Mutating a minibinder against a Thiomicrorhabdus Hpt domain-containing protein

The target was an Hpt domain-containing protein from Thiomicrorhabdus: MHVDIDNLDMLKDIIGEELTDVLNIYMETTPDIILKLQEAVATQSVSTVESQAHTLKGSAANIGANQLSMISAELEQKAKHSDMDSLPGLLSKIETESKAVELALADYIKTF

The starting minibinder, and first parent sequence, was: MRARLTERQIRNFGEIANFAYEPEGIPDTPEELEEVIDYLEREYPDSPFIQALVEAVKAKKYQ

The predicted pose of the binder on its target:
């Protein structure tokens, strides 16, 4: 499961139908985070990889995208310790998982 | 007038938020919702999603 539906249901209970707007913001802005990660990995800017992976980790956790958050946390830690050899593989996993997360969120929004 | 969030809703939000990656200080009281909100706002300034989520939760917190 790419997104924890119980997590999304709990958010909906808290903020109501505004959750749709908040999830759309996630889907509209996460591509920018991923683009920044792609550029930072290509230029070996470990501080930028660390900061953008940190942001993605928090965003993914808050929508119940637990696998995406775990991969982002690993990317953050590898960047923090300058393990540059690990960064492209972890980025590739993030790209794949983020695409699956966005599809799951789009499906969830249809239930409104 | 909007109803205040329940204790269960506050606890659930705290568990959802990235607070679970730092288990110390896991909220279990209504006042700790403000701590979770402040943490998310401070920790993730570059996430438009988290900032929007924080604002939506704040809007539900009225007396």

All structures and binding effects here are computed predictions, not experimental measurements.

1. The first mutant was Leu5Phe, at a binder loop residue that only grazed target Ile14. It was predicted to be neutral, and the parent sequence stayed. The larger ring did rest against Ile14, but this extra hydrophobic contact apparently added little.

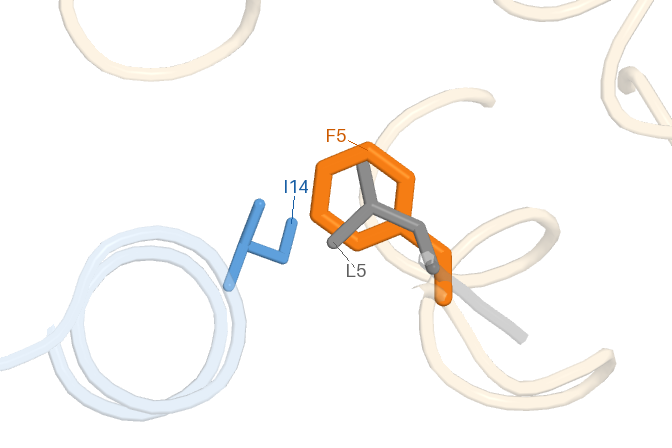
Leu5Phe beside target Ile14, with the old side chain gray, the new one orange and target residues blue, as in all close-ups. In every panel, a dashed line is a polar contact in that particular model; the description keeps to bonds found in a majority of the models.

2. Next came Gln9Asp+Ala17Leu+Phe49Tyr+Ala56Leu. In helix 1, Gln9 hydrogen-bonded to target Asp13 and touched Ile14, while Ala17 brushed Asn62. In helix 3, Phe49 lay against target Val22, Tyr26, Ser59, Asn62 and Ile63, and Ala56 against Ile15. Predicted affinity was about the same, so nothing was kept. Asp9 lost steady contact, whereas Tyr49 added a hydrogen bond to target Asn62 and Leu56 reached Glu18. Gains and losses may have cancelled.

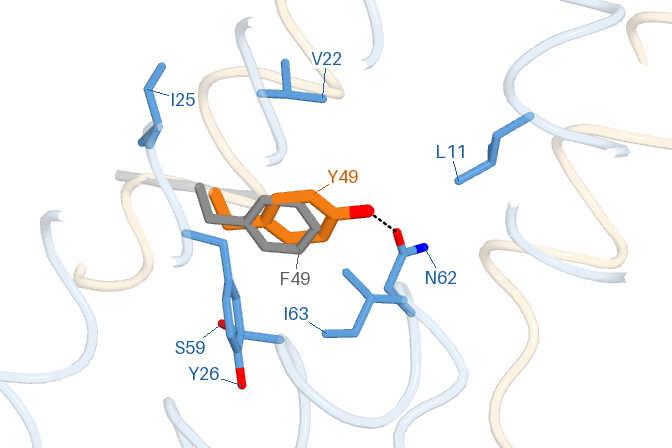
Phe49Tyr among target residues including Val22, Tyr26, Ser59, Asn62 and Ile63.

3. Asn12Ser+Ala17Glu+Ser47Arg+Ile50Phe touched two regions. In helix 1, Asn12 met target Met10 and Ala17 skimmed Asn62; further along, the loop residue Ser47 hydrogen-bonded to target Ser59, and Ile50 in helix 3 covered Gly58 and Ser59. The mutant was far less likely to bind, by the model, and was dropped. No reliable complex emerged. Arginine and phenylalanine may have been too bulky near target Ser59, though no single mutation could be blamed.

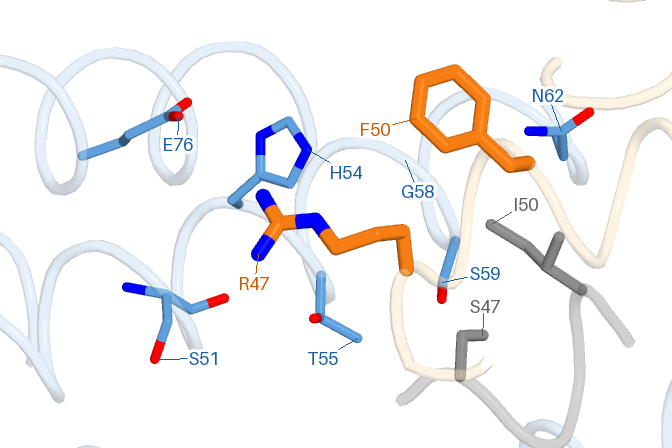
Ser47Arg+Ile50Phe laid onto the earlier design's pose, near target His54, Thr55, Gly58 and Ser59.

4. Ser47Glu changed only the serine bonded to target Ser59. This mutant was predicted to bind worse and was discarded. Glutamate leaned on target Thr55 and Ser59 without the hydrogen bond, suggesting that a short, neutral hydroxyl suited the spot better than a long, charged side chain.

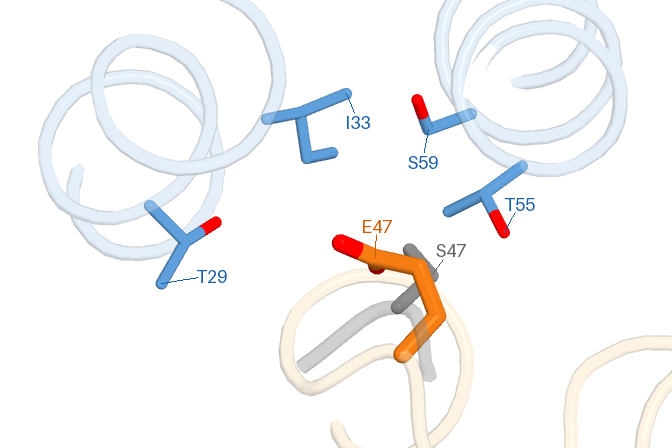
Ser47Glu with target Thr29, Ile33, Thr55 and Ser59.

5. Phe49Tyr+Leu53Ile+Val57Ser+Lys60Phe lay entirely in helix 3. Phe49 occupied the patch around target Tyr26, Leu53 touched Val22 and Asn62, Val57 grazed Ile14 and Ile15, and Lys60 rested on Ile15. The mutant came out behind in the prediction, leaving the parent sequence in place. Tyr49 again bonded to target Asn62, but Ile53 lost that residue, Ser57 made no lasting contact, and Phe60 sat on Ile14 instead of Ile15. Poorer packing along the helix was a plausible cause.

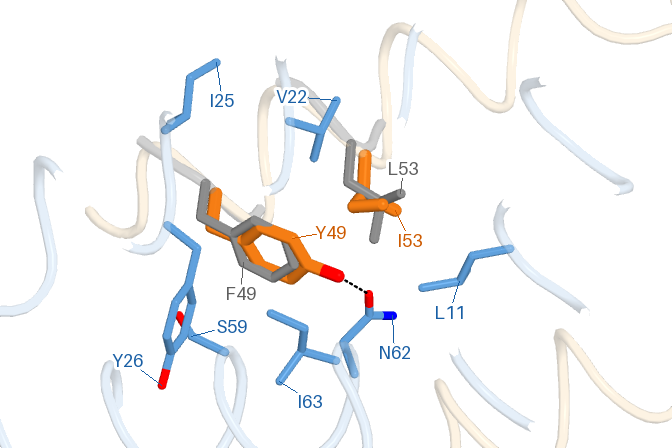
Phe49Tyr+Leu53Ile near target Val22, Tyr26, Ser59, Asn62 and Ile63.

6. In Leu40Met+Glu43Arg+Val57Leu+Lys60Glu, the helix 2 residues Leu40 and Glu43 had, respectively, brushed target Asn62 and hydrogen-bonded to His54. Val57 and Lys60 had bordered target Ile15. The combination was predicted to be strongly deleterious and was rejected. The model found no dependable binding arrangement. The two charge reversals were suspects, since Arg43 could not accept a hydrogen bond as glutamate could, and Glu60 would lie near target Glu18.

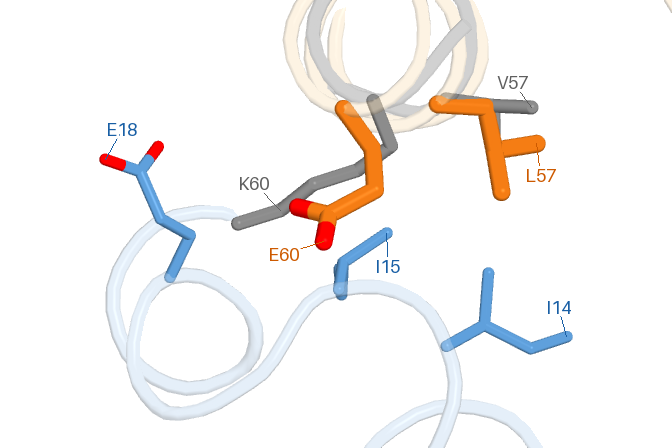
Lys60Glu+Val57Leu with target Ile14, Ile15 and Glu18.

7. Pro48Thr replaced a proline early in helix 3 that touched target Thr29. The mutant came out level in the prediction and was not adopted. Threonine held that contact and added target Ile25, so the proline ring seemed dispensable.

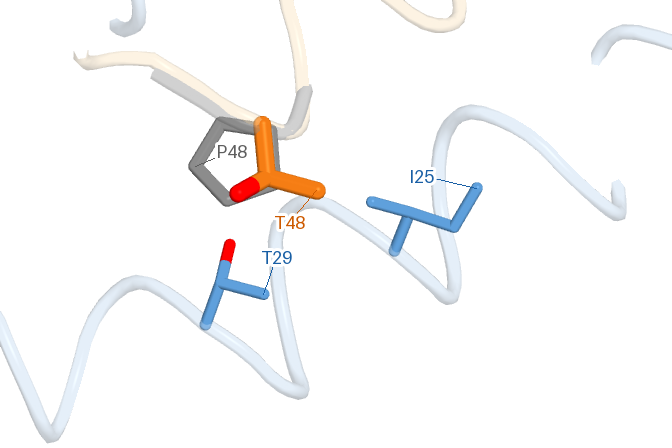
Pro48Thr with target Ile25 and Thr29.

8. Ala52Tyr enlarged a helix 3 residue lying just within reach of target Val22 and Ile25. Predicted affinity was lower, and alanine stayed. Tyrosine contacted both, as well as target Asp21, so contacts alone did not explain the loss; perhaps the ring crowded the neighboring helices.

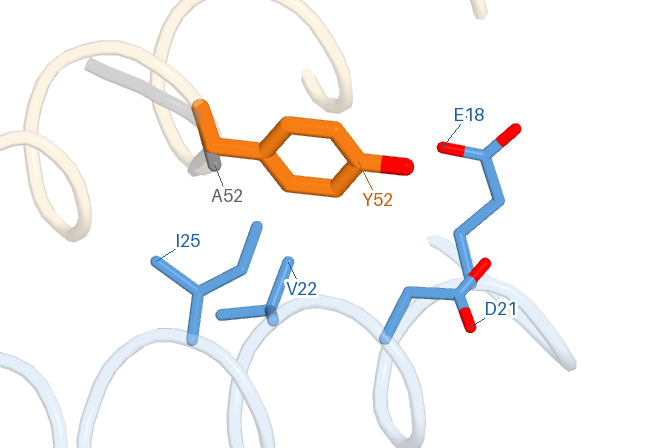
Ala52Tyr with target Glu18, Asp21, Val22 and Ile25.

9. Lys61Leu altered a helix 3 residue with no steady target contact. It was predicted to be beneficial and became the parent sequence. Leucine made no such contact either. Binder Glu43 gained a backbone hydrogen bond with target His54 and binder Tyr44 left target Thr55, but both shifts had also accompanied the neutral Pro48Thr. An effect on the binder's own fold was possible.

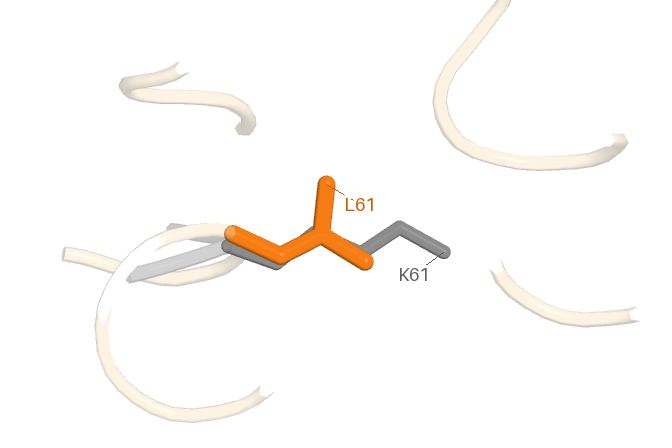
Lys61Leu, with no target residue close enough to be drawn.

10. Arg4Lys+Asn18Lys+Phe19Gly+Ala20Ser changed four residues in helix 1 and its flanking loops, none in steady contact with the target. The mutant was predicted to bind better, and all four were carried forward. Ser20 now hydrogen-bonded to target Asn62, and Gly19 just reached Ala61. A smaller, more flexible loop may have settled closer to the target, but no mutation could take individual credit.

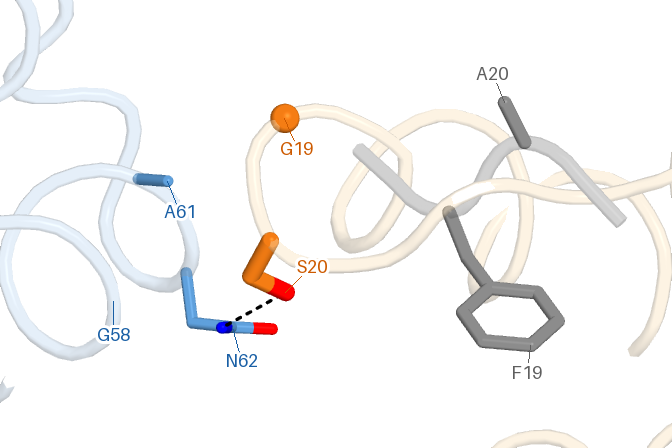
Ala20Ser+Phe19Gly, with the old binder laid onto the new pose, near target Gly58, Ala61 and Asn62.

11. Phe49Met swapped the ring in the patch around target Tyr26 for a flexible chain. The model found it about as likely to bind, and the parent sequence stood. Methionine kept target Val22, Tyr26, Ser59 and Ile63, giving up Asn62. Hydrophobic bulk therefore seemed to matter more than aromaticity.

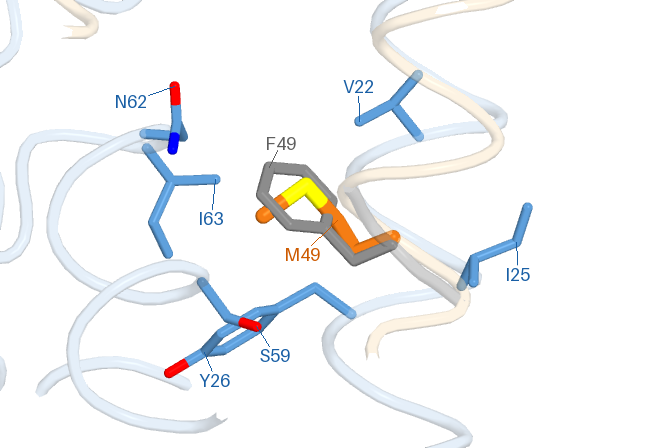
Phe49Met with target Val22, Ile25, Tyr26, Ser59, Asn62 and Ile63.

12. Asn12Tyr+Ser20Thr+Glu43Gln+Ser47Thr replaced the contact with target Met10 and the residues hydrogen-bonded to Asn62, His54 and Ser59, in that order. Predicted affinity was much lower, and the set was abandoned. Tyr12 additionally reached target Asn7, but both threonines lost the serines' bonds, and Gln43 retained only a backbone hydrogen bond with His54. Even conservative substitutions, taken together, apparently disrupted the polar contacts.

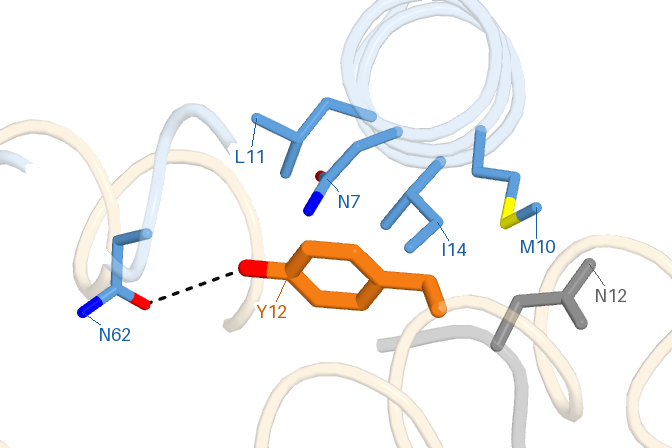
Asn12Tyr near target Asn7, Met10, Leu11 and Ile14.

13. Gln9Glu+Phe13Met+Glu43Ile+Ala56Ser followed. Gln9 and Glu43 had bonded to target Asp13 and His54, Phe13 in helix 1 had covered Leu11 and Ile14, and Ala56 had touched Ile15. The mutant fell far behind in the prediction and was not kept. Met13 preserved its contacts and Ser56 gained a hydrogen bond to target Glu18. However, Glu9 scarcely met the like-charged Asp13, and Ile43 kept only a backbone bond with His54, losses that may have outweighed the gain.

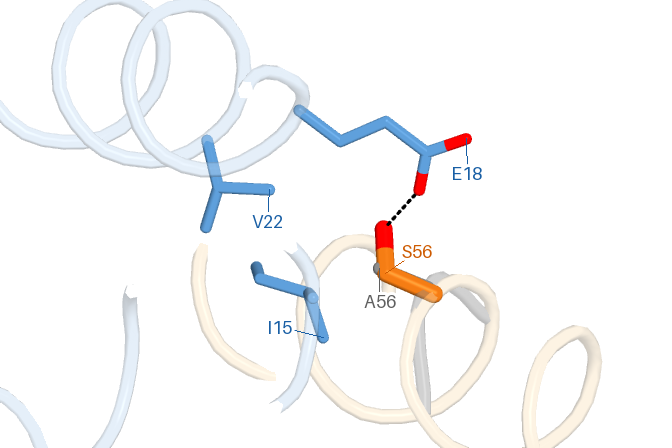
Ala56Ser with target Ile15, Glu18 and Val22.

14. Gln9Lys+Ala17Tyr+Ser20Met+Ser47Asn changed the partner of target Asp13, two residues at Asn62 and the partner of Ser59. By the model it was less likely to bind, so the parent sequence remained. Lys9 kept the bond to the backbone of target Asp13 but lost Ile14. Tyr17 bonded to target Asn62 as Met20 let go, and Asn47 bonded to both Ser59 and the Thr55 backbone. With hydrogen bonds gained as well as lost, the cause was unclear.

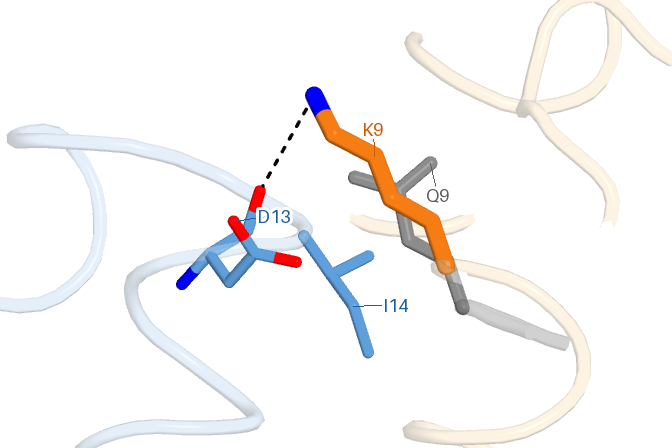
Gln9Lys with target Asp13 and Ile14.

15. Gln9Ile removed the amide that bonded to the side chain and backbone of target Asp13. It was predicted to be deleterious and was set aside. Isoleucine only skimmed target Ile14, and binder Phe13 slipped off Leu11, although binder Asn12 picked up a bond to Asp13. Glutamine probably helped position helix 1, even if other mutations may have masked its loss in the Gln9Asp combination.

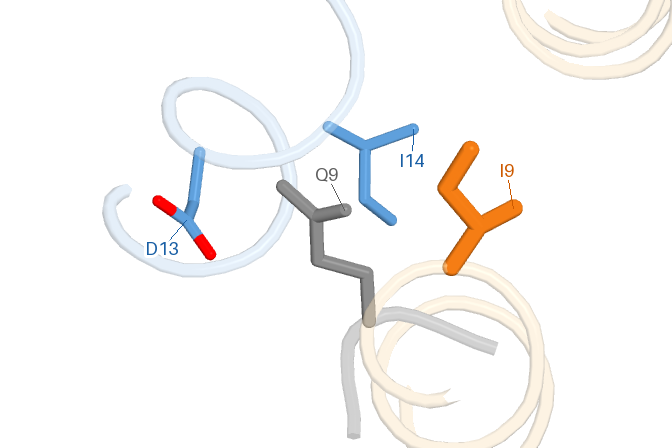
Gln9Ile with target Asp13 and Ile14.

16. Pro23Gly+Ile37Leu+Pro45Ala+Glu55Ala changed two loop prolines and one residue each in helices 2 and 3, all lacking steady target contact. This mutant came out ahead in the prediction and became the parent sequence. The new residues also stayed clear, while binder Val57 settled against target Ile14. The benefit was presumably indirect, perhaps through loop geometry or helix packing.

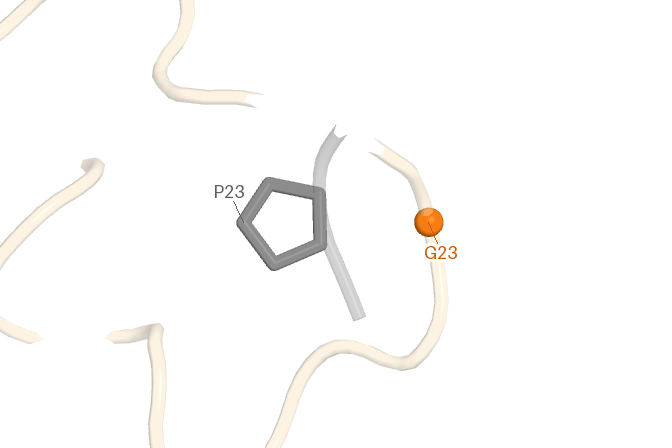
Pro23Gly, with no target residue near enough to be drawn.

17. Ser20Ala reverted the loop serine, which by now touched target Gly58 as well as bonding to Asn62. Predicted affinity was essentially unchanged, and serine was retained. Alanine kept the Gly58 contact without the hydrogen bond, implying that small size counted for more than the hydroxyl.

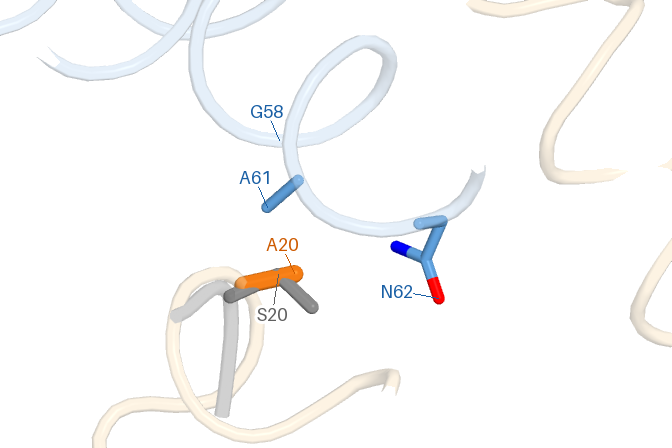
Ser20Ala with target Gly58, Ala61 and Asn62.

18. Phe13Tyr+Ser20Tyr+Tyr44Trp+Ala52Glu enlarged four side chains. Phe13 had lain on target Leu11 and Ile14, Ser20 at Gly58 and Asn62, the loop residue Tyr44 across His54, Thr55 and Gly58, and Ala52 near Val22 and Ile25. The mutant was predicted to bind much worse and was rejected. Tyr13 and Trp44 gained hydrogen bonds to target Asn62 and His54, respectively. Yet Tyr20 traded its contacts for target Ala61, and Glu52 approached Glu18, so crowding and charge repulsion may have dominated.

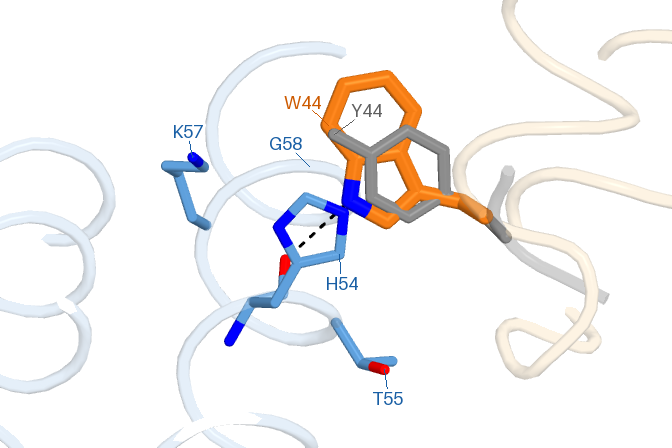
Tyr44Trp with target His54, Thr55, Lys57 and Gly58.

The best design overall was mutant 16, which also carried the mutations of mutants 9 and 10. It was predicted to bind far better than the start, with a confidently modelled interface.

Its sequence was: MRAKLTERQIRNFGEIAKGSYEGEGIPDTPEELEEVLDYLEREYADSPFIQALVAAVKAKLYQ

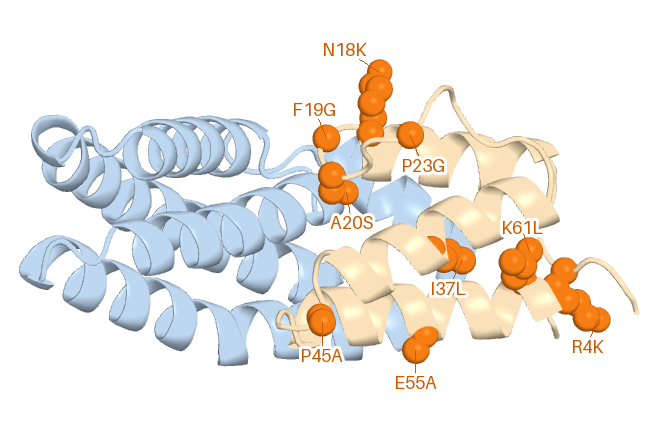
The final complex, with the target pale blue, the binder pale orange and side chains that differ from the start as orange spheres.

For this target, the predictions favored two hydrophobic contact areas. Binder Phe13 and Ile16 covered the area around target Leu11, with Ala56, Val57 and Lys60 at nearby Ile15. Binder Phe49, Ile50 and Leu53 covered the surface from target Val22 and Tyr26 to Gly58 and Asn62, with Tyr44 alongside; methionine served about equally at 49. Around these areas, the predictions favored polar partners: Gln9 for target Asp13, Glu43 for His54 and Ser47 for Ser59. The case for Glu43 rested only on combined mutations, as did the preference for serine or alanine at 20.

The model disfavored isoleucine at binder position 9, glutamate at 47 and tyrosine at 52, and, less certainly, acidic residues near target Glu18. Extra contacts alone did not ensure a predicted gain. Every improvement came from positions that had lacked steady target contact, so the predictions favored preserving the interface while adjusting the loops and helices that supported it.